The target is the Mundticin KS immunity protein from Streptococcus.

Target sequence: MVFWGKRRDEALIIIDDLLATLDNNVKINPLRQLLQSYHEELKNSGTSTPYILSRLNVDLSTVLVENAIHPTREQSAKLKELRALQNIRIL

Starting nanobody, numbered sequentially along the chain: QVQLQESGGGLVQAGGSLRLSCAASGRTDSITNMGWFRQAPGKEREFVAAIRLSRGSTNYADSVKGRFTISRDNAKNTVYLQMNSLKPEDTAVYYCAAKTDESSYLSYKYWGQGTQVTVSS

The two are predicted to dock like this:
Amino acid sequence: MVFWGKRRDEALIIIDDLLATLDNNVKINPLRQLLQSYHEELKNSGTSTPYILSRLNVDLSTVLVENAIHPTREQSAKLKELRALQNIRIL
Amino acid sequence: QVQLQESGGGLVQAGGSLRLSCAASGRTDSITNMGWFRQAPGKEREFVAAIRLSRGSTNYADSVKGRFTISRDNAKNTVYLQMNSLKPEDTAVYYCAAKTDESSYLSYKYWGQGTQVTVSS
């Protein structure tokens, strides 16, 4: 069973890793702003990380499509890791 | 407020190695991440590698993973890019970049002038 604090910390690390790969391209700004906003929410939240990550997952899909953003292979792998955190079952 | 100076570029044969350096000066205590980007003629600039200075954690582009290593010397405010098993497709101008803890710290605000790396067959 994954403790909620650890899942939050893993999400923050993955988001930091993604942000480290982003250039200053104006086309990428919506993705950067989304990731920054969720990073802040996760840092300051006392609420359940899975609910925050569920919203992030939906918003990521929207931002990528609406802005025609094509993640690199590395970025796609990180996004998949982030997505997987919301699906960790509590046993 | 941050100045970056790359060095170590040059001409090298395929399969060879090269080590790039990026020395930071100015408000170096505000730097959170340093990284390398590269741009080949006629192509968009692409991410190569980055390091988070506080923790030493690293990120690599898939195309260089296992061949390139980013490292830091915090005492010298310098990051290095060790490039091994170089290929002709690694030919590019390599730029050092830095993020800071200011309001725009999530974007790379400071850039060096670039150093040319040319890999011949």

Every structure and binding outcome here is a computer prediction, not a measurement.

Does L106V cost us anything in predicted binding? Yes, the variant does worse. The substitution shortens a hydrophobic side chain in the binder's CDR3 loop. Neither version settles into a reliable position on the target, so there are no contacts to explain the difference. The starting sequence remains the working design.

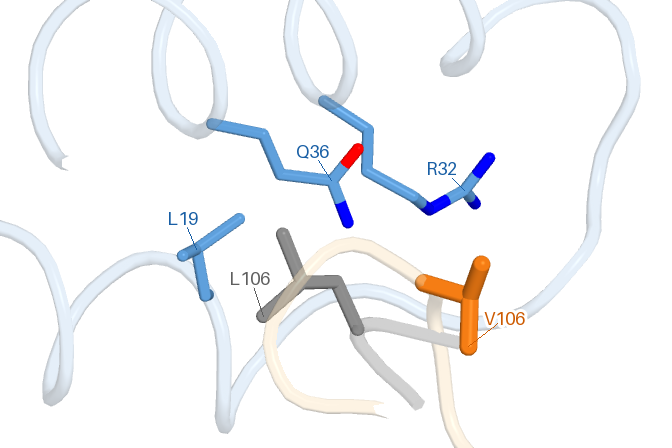
L106V near target Leu19, Arg32 and Gln36, with the old side chain in gray, the new one in orange and target residues in blue. In every panel, a dashed line is a polar contact in that particular model; the text counts only contacts that most of the models share.

Is this binder improved by N33L? It appears so: predicted binding improves, and a definite complex emerges. In CDR1, polar Asn33 gives way to a leucine that rests against Ala20 on a target helix. Alanine's small methyl group plausibly favors a neighbor with a nonpolar surface to cover it. N33L joins the working design.

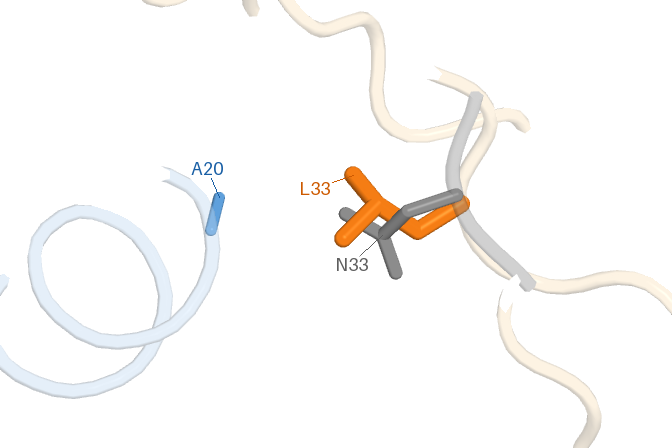
N33L beside target Ala20.

Does S107T damage the interface? No, predicted binding holds. Ser107 in CDR3 only grazes target Asp23, Asn24 and Arg32, and threonine likewise brushes Asn24 and Arg32. The extra methyl group seems to find little to do, and serine stays.

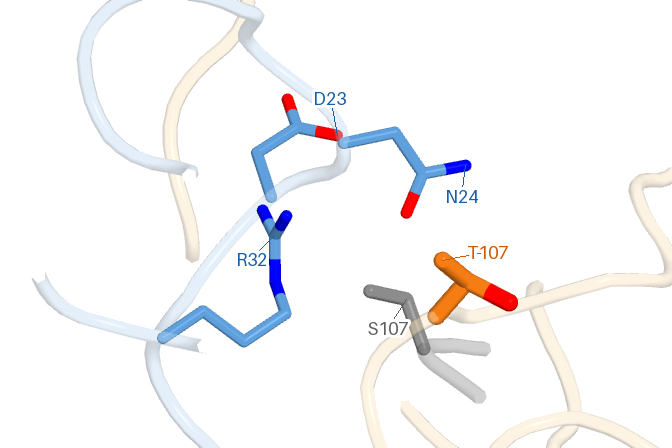
S107T with target Asp23, Asn24 and Arg32.

Should A50W+S57L+L106K be avoided? Yes, predicted binding drops sharply, and the binder no longer docks convincingly. Beforehand, its Ala50 in CDR2 lightly touches target Ala20, its Ser57 has no lasting partner, and its Leu106 skims target Gln36. A bulky tryptophan could crowd the helix, or lysine could put a charge where leucine fits better, but this round cannot separate the effects.

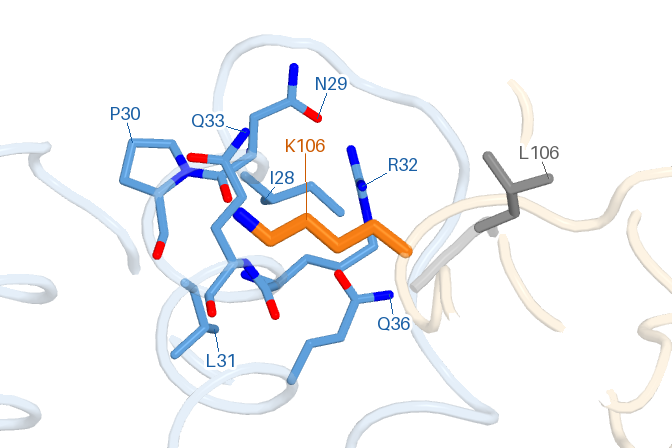
L106K laid onto the earlier design's pose, near target Leu31, Arg32, Gln33 and Gln36.

In the model, does R52N+S107T+Y108L tighten or loosen the complex? It loosens it greatly, leaving no dependable arrangement. In the working design, Arg52 of CDR2 lies against target Asp16 and hydrogen bonds to its backbone. Tyr108 of CDR3 does the same with target Ala20, while its own backbone bonds to target Asn24. Asparagine lacks arginine's reach, and leucine lacks tyrosine's hydroxyl. Since S107T alone is neutral, suspicion falls on the other two substitutions.

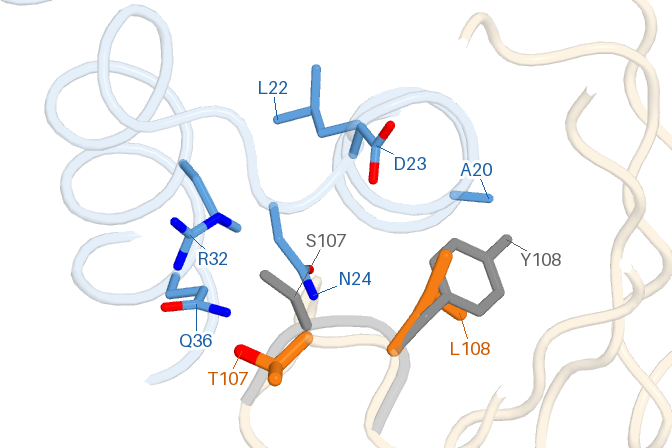
Y108L and S107T laid onto the earlier design's pose, near target Ala20, Asp23, Asn24 and Arg32.

If the L33H+K99L+D101E variant were built, would it beat the working design? Most likely yes, according to the prediction. The binder's His33 keeps leucine's contact with target Ala20, adds packing against Asp16 and hydrogen bonds to Asp17. In CDR3, Lys99's bond to the backbone of target Leu19 is traded for Leu99 packing on Ala20. Binder position 101 has no stable contact before or after.

Nearby, the binder's Arg52 exchanges its earlier Asp16 contacts for salt bridges to target Asp16 and Asp17. Its Ala50 settles onto target Ala20, and its Asn59 leaves target Asp17. Nonpolar cover for the alanine and polar partners for the aspartates look like a good match, though no single substitution can claim the gain. All three are carried forward.

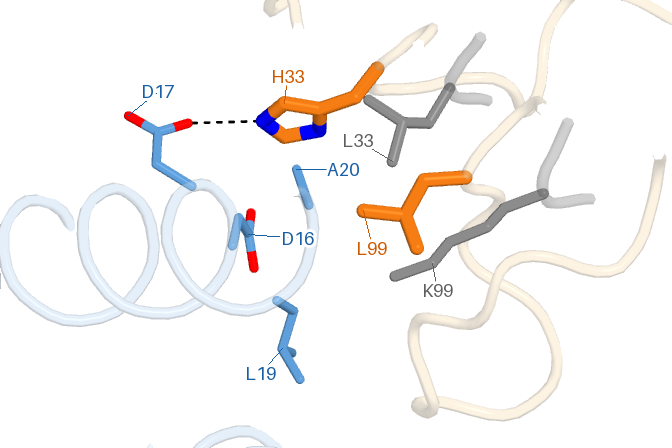
L33H and K99L with target Asp16, Asp17, Leu19 and Ala20.

Is there a binding cost to H33N+L53W+E102R? Yes, a large predicted one. Where the binder's His33 engages target Asp16, Asp17 and Ala20, asparagine only just reaches Ala20. Binder positions 53 and 102 have no steady partners in either version. Some packing appears elsewhere, but the binder's Ala50, Asp62 and Lys65 stop packing on target Ala20, Thr72 and Glu74, respectively. Losing the histidine ring is a plausible cause, though it is not tested alone.

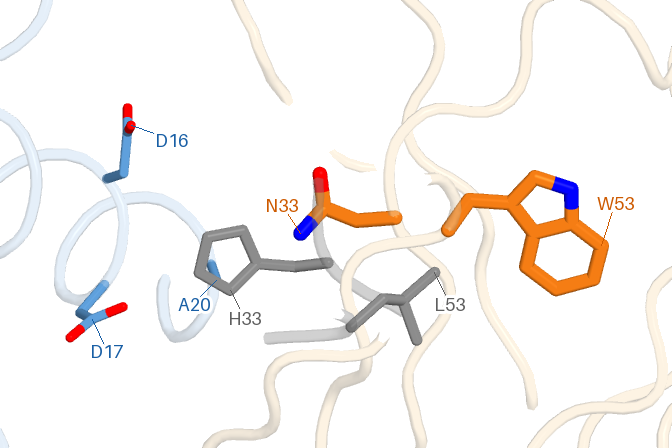
H33N and L53W with target Asp16, Asp17 and Ala20.

Does S107I make this a better binder? Apparently not; the prediction hardly moves. The binder's Ser107 now brushes target Gln36, and isoleucine adds only a glancing touch on target Asn24. This position seems too peripheral for a larger hydrophobic group to pay off, so serine remains.

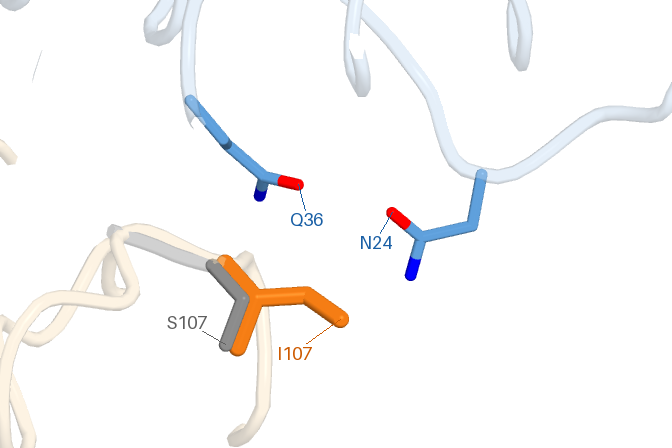
S107I with target Asn24 and Gln36.

Is the interface harmed by R52L? Yes, predicted binding suffers badly, and the model cannot place the binder with confidence. The binder's Arg52 packs against target Ile13 and forms salt bridges with Asp16 and Asp17. Leucine offers a nonpolar surface but no charge, and it is shorter. This lone substitution suggests that the acidic patch needs a long, positive partner.

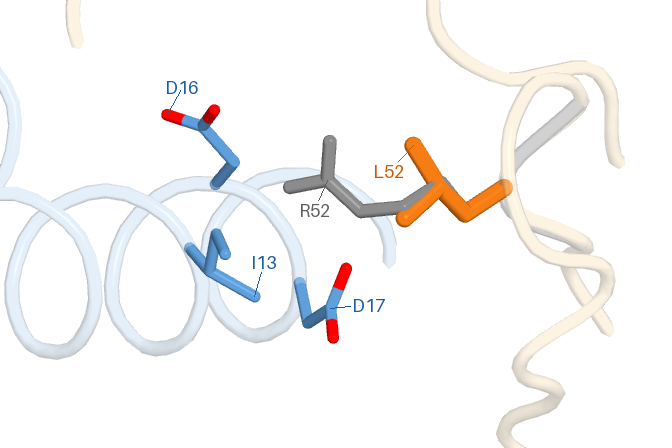
R52L laid onto the earlier design's pose, with target Ile13, Asp16 and Asp17.

Should we steer clear of R52A+R55H+N59D? Yes, modelled binding falls steeply, and no clear complex forms. Alanine removes the binder's Arg52 salt bridges, which may be enough given the previous round. The binder's Arg55 only skims target Ile13, but its Asn59 lies against target Thr21 and Glu74. An aspartate there could add repulsion from the glutamate.

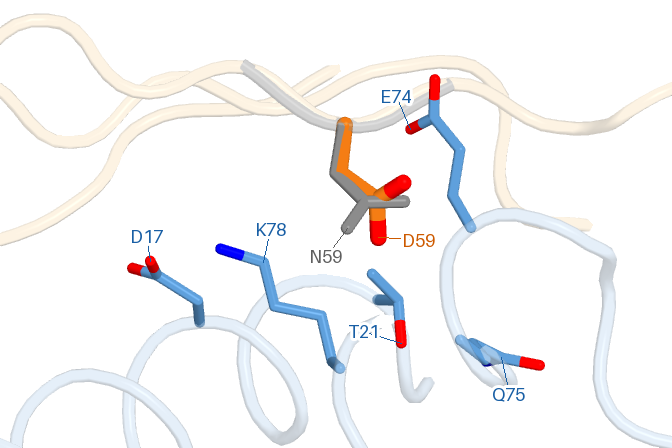
N59D laid onto the earlier design's pose, near target Asp17, Thr21, Glu74 and Lys78.

Does L106D tighten or loosen the modelled complex? It loosens it severely, and the binder loses its defined position. In the working design, Leu106 nestles among target Asp16, Leu19 and His39, with its backbone hydrogen bonded to Gln36. Aspartate probably fails because it gives up that hydrophobic packing while bringing a negative charge close to Asp16.

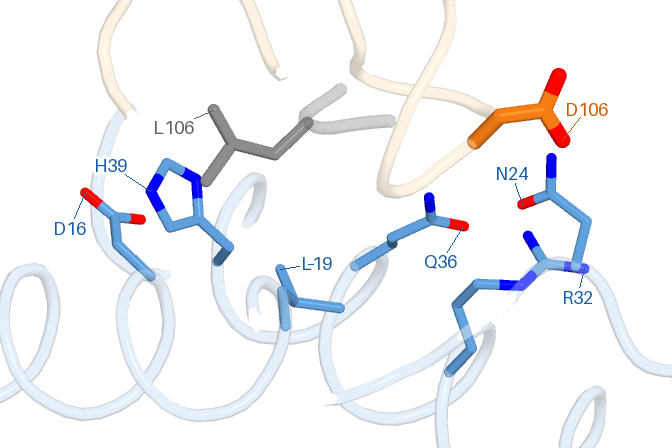
L106D laid onto the earlier design's pose, near target Asp16, Leu19, Gln36 and His39.

Would an H33F variant outdo the working design at binding? The prediction says yes. The binder's Phe33 gives up histidine's hydrogen bond to target Asp17 but lies across Asp16, Asp17 and Ala20. In CDR3, Ser104 and Tyr105 gain hydrogen bonds to target Asn44 and Gln36, respectively. The broader packing and new bonds may outweigh the losses: binder Ala50 no longer packs on target Ala20, and binder Arg52 drops its salt bridge to target Asp16. H33F is kept.

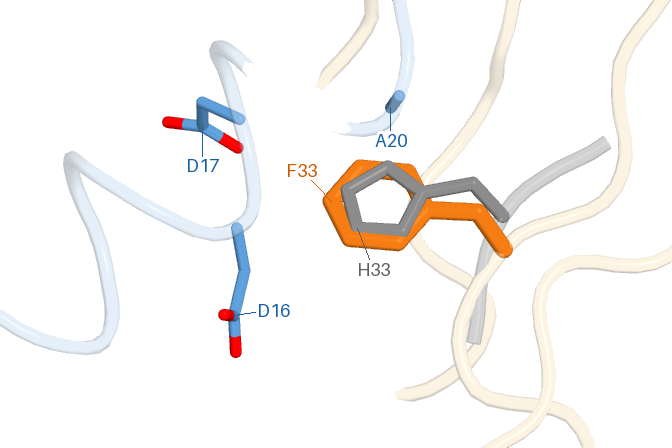
H33F with target Asp16, Asp17 and Ala20.

Do we give up any binding with F33Y+L53W+E101S? Yes, the predicted loss is large. The binder's Tyr33 keeps phenylalanine's packing and even adds hydrogen bonds to target Asp17, while position 53 still has no regular partner. However, the binder's Glu101 has by now acquired a hydrogen bond to target His39 and a salt bridge to Lys43, and serine makes neither.

The binder's Ser104 also loses its hold on target Glu40 and Asn44, and its Arg52 loses a bond to the backbone of target Ile13. A weakened CDR3 grip is a reasonable explanation, but the blame cannot be assigned to one substitution.

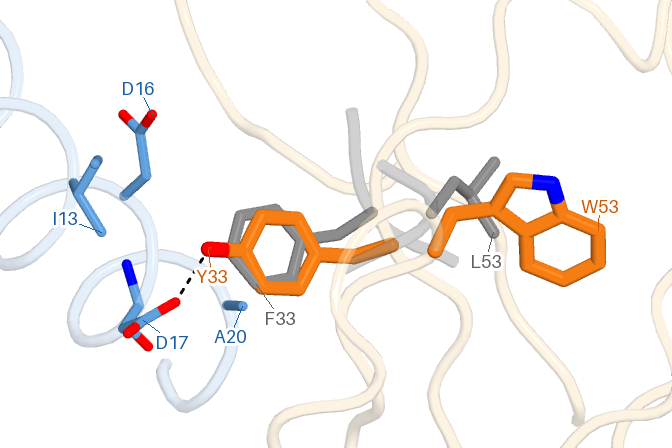
F33Y and L53W with target Ile13, Asp16, Asp17 and Ala20.

Is the binder improved by F33H+R55S+T100V? In the model, it is. The binder's His33 again hydrogen bonds to target Asp17 while packing on Asp16 and Ala20. In CDR2, Ser55 drops arginine's faint contact with target Ile13, and CDR3 position 100 has no steady contact either way. Binder Ala50 returns to target Ala20, while binder Phe37 leaves target Leu22 and binder Tyr105 loses its bond to target Gln36.

These contacts do not readily explain the gain. Phenylalanine beats histidine when compared alone, so the other substitutions may help indirectly, perhaps through loop shape. All three enter the working design.

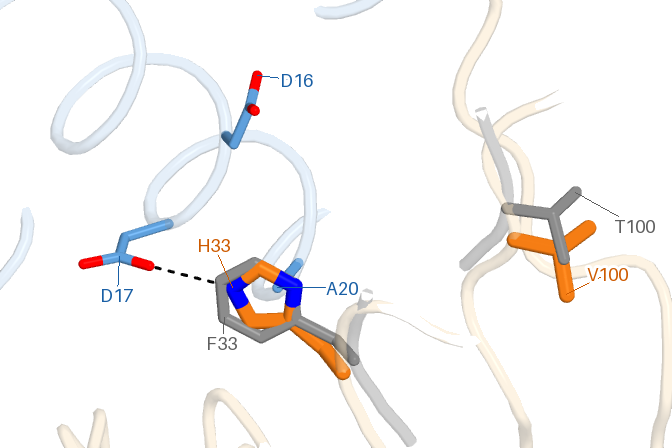
F33H and T100V with target Asp16, Asp17 and Ala20.

Does L53W alone damage the interface? No, binding is expected to hold. Neither leucine nor tryptophan at this CDR2 position keeps in touch with the target. That suggests L53W is not the main problem in the earlier combinations containing it, although the surrounding sequence differs. Leu53 stays.

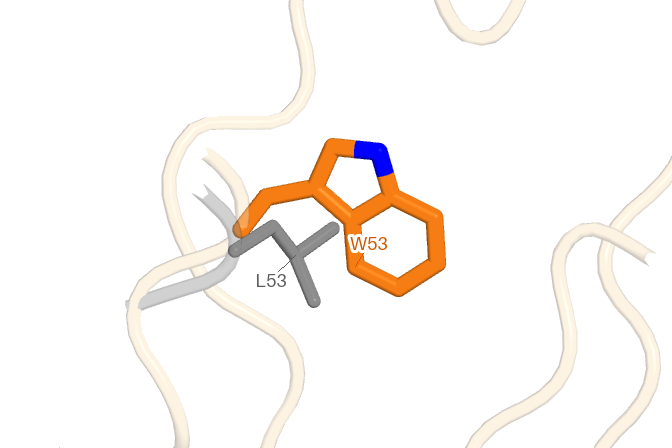
L53W, with no target residue close enough to be drawn.

Should E102R+S103N+S107T be avoided? Not necessarily; it is predicted to be neutral. Binder positions 102 and 103 lack stable contacts before and after, which may be why even a charge reversal is tolerated. The binder's Thr107 loses serine's light touch on target Gln36, while the backbone of its Ser104 gains a hydrogen bond to that residue. The working design is unchanged.

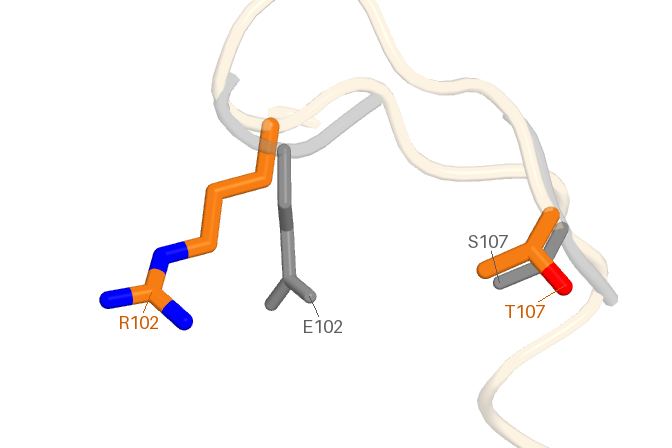
S107T and E102R, with no target residue near enough to be shown.

In the model, is the complex tighter or looser with Y105R+L106Y+S107Y? It is much looser. The binder's Tyr105 hydrogen bonds to target Arg32 and leans on Gln36, whereas Arg105 puts a positive charge beside Arg32. The binder's Tyr106 retains contacts with target Leu19, Gln36 and His39 and adds a hydrogen bond to His39, but no longer packs on Asp16. Its Tyr107 merely grazes target Asn24 instead of Gln36.

Among other contacts gained and lost, binder Glu101 gives up its bond to target His39. Charge repulsion is a likely contributor, though the substitutions are not separated. None is kept.

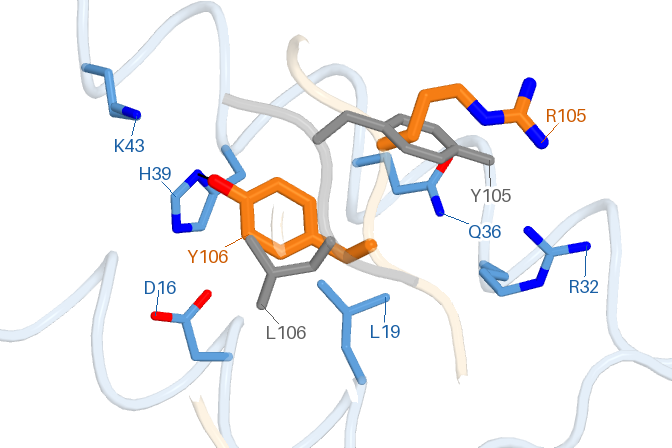
L106Y and Y105R with target Asp16, Leu19, Arg32, Gln36, His39 and Lys43.

The best design overall carries N33H+R55S+K99L+T100V+D101E relative to the start. It is predicted to bind far better, with a confidently modelled interface.

Final nanobody: QVQLQESGGGLVQAGGSLRLSCAASGRTDSITHMGWFRQAPGKEREFVAAIRLSSGSTNYADSVKGRFTISRDNAKNTVYLQMNSLKPEDTAVYYCAALVEESSYLSYKYWGQGTQVTVSS

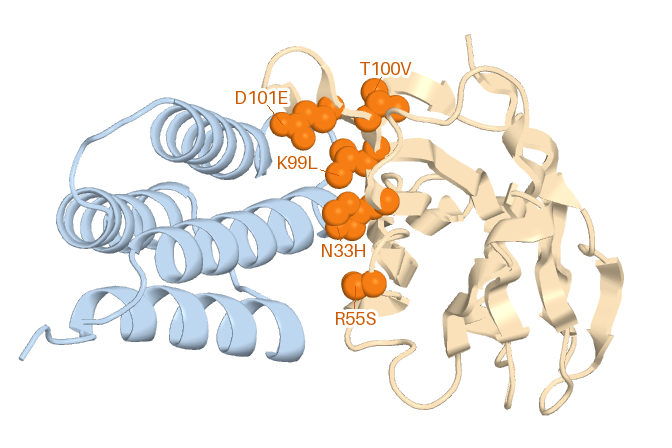
The whole final complex, with the target in pale blue, the binder in pale orange and side chains that differ from the start as orange spheres.

So what does this target want? The predictions favor a binder that covers the target helix from Ile13 to Thr21 with a mix of charge and packing. They favor arginine at binder position 52, facing target Asp16 and Asp17, and a ring at position 33 over target Asp16 and Ala20. Histidine and phenylalanine both serve there, while tyrosine appears only in a losing combination. The binder's Ala50, Leu99 and Tyr108 complete the packing around target Ala20.

In CDR3, the favored design has hydrophobic Leu106 against target Leu19 and His39, acidic Glu101 reaching target His39 and Lys43, and Tyr105 meeting target Arg32 and Gln36. Binder Asn59 offers a neutral polar partner to target Glu74. The framework's Arg45 and Lys65 form salt bridges with target Asp23 and Glu74, respectively, though no round tests them.

The predictions argue most directly against replacing the binder's Arg52 with leucine, or its Leu106 with valine or aspartate. Combined substitutions also caution against like charges near target Arg32 or Glu74, and against a bulky residue at binder position 50. Binder positions 53, 102, 103 and 107 tolerate some variation, but show no predicted benefit from it.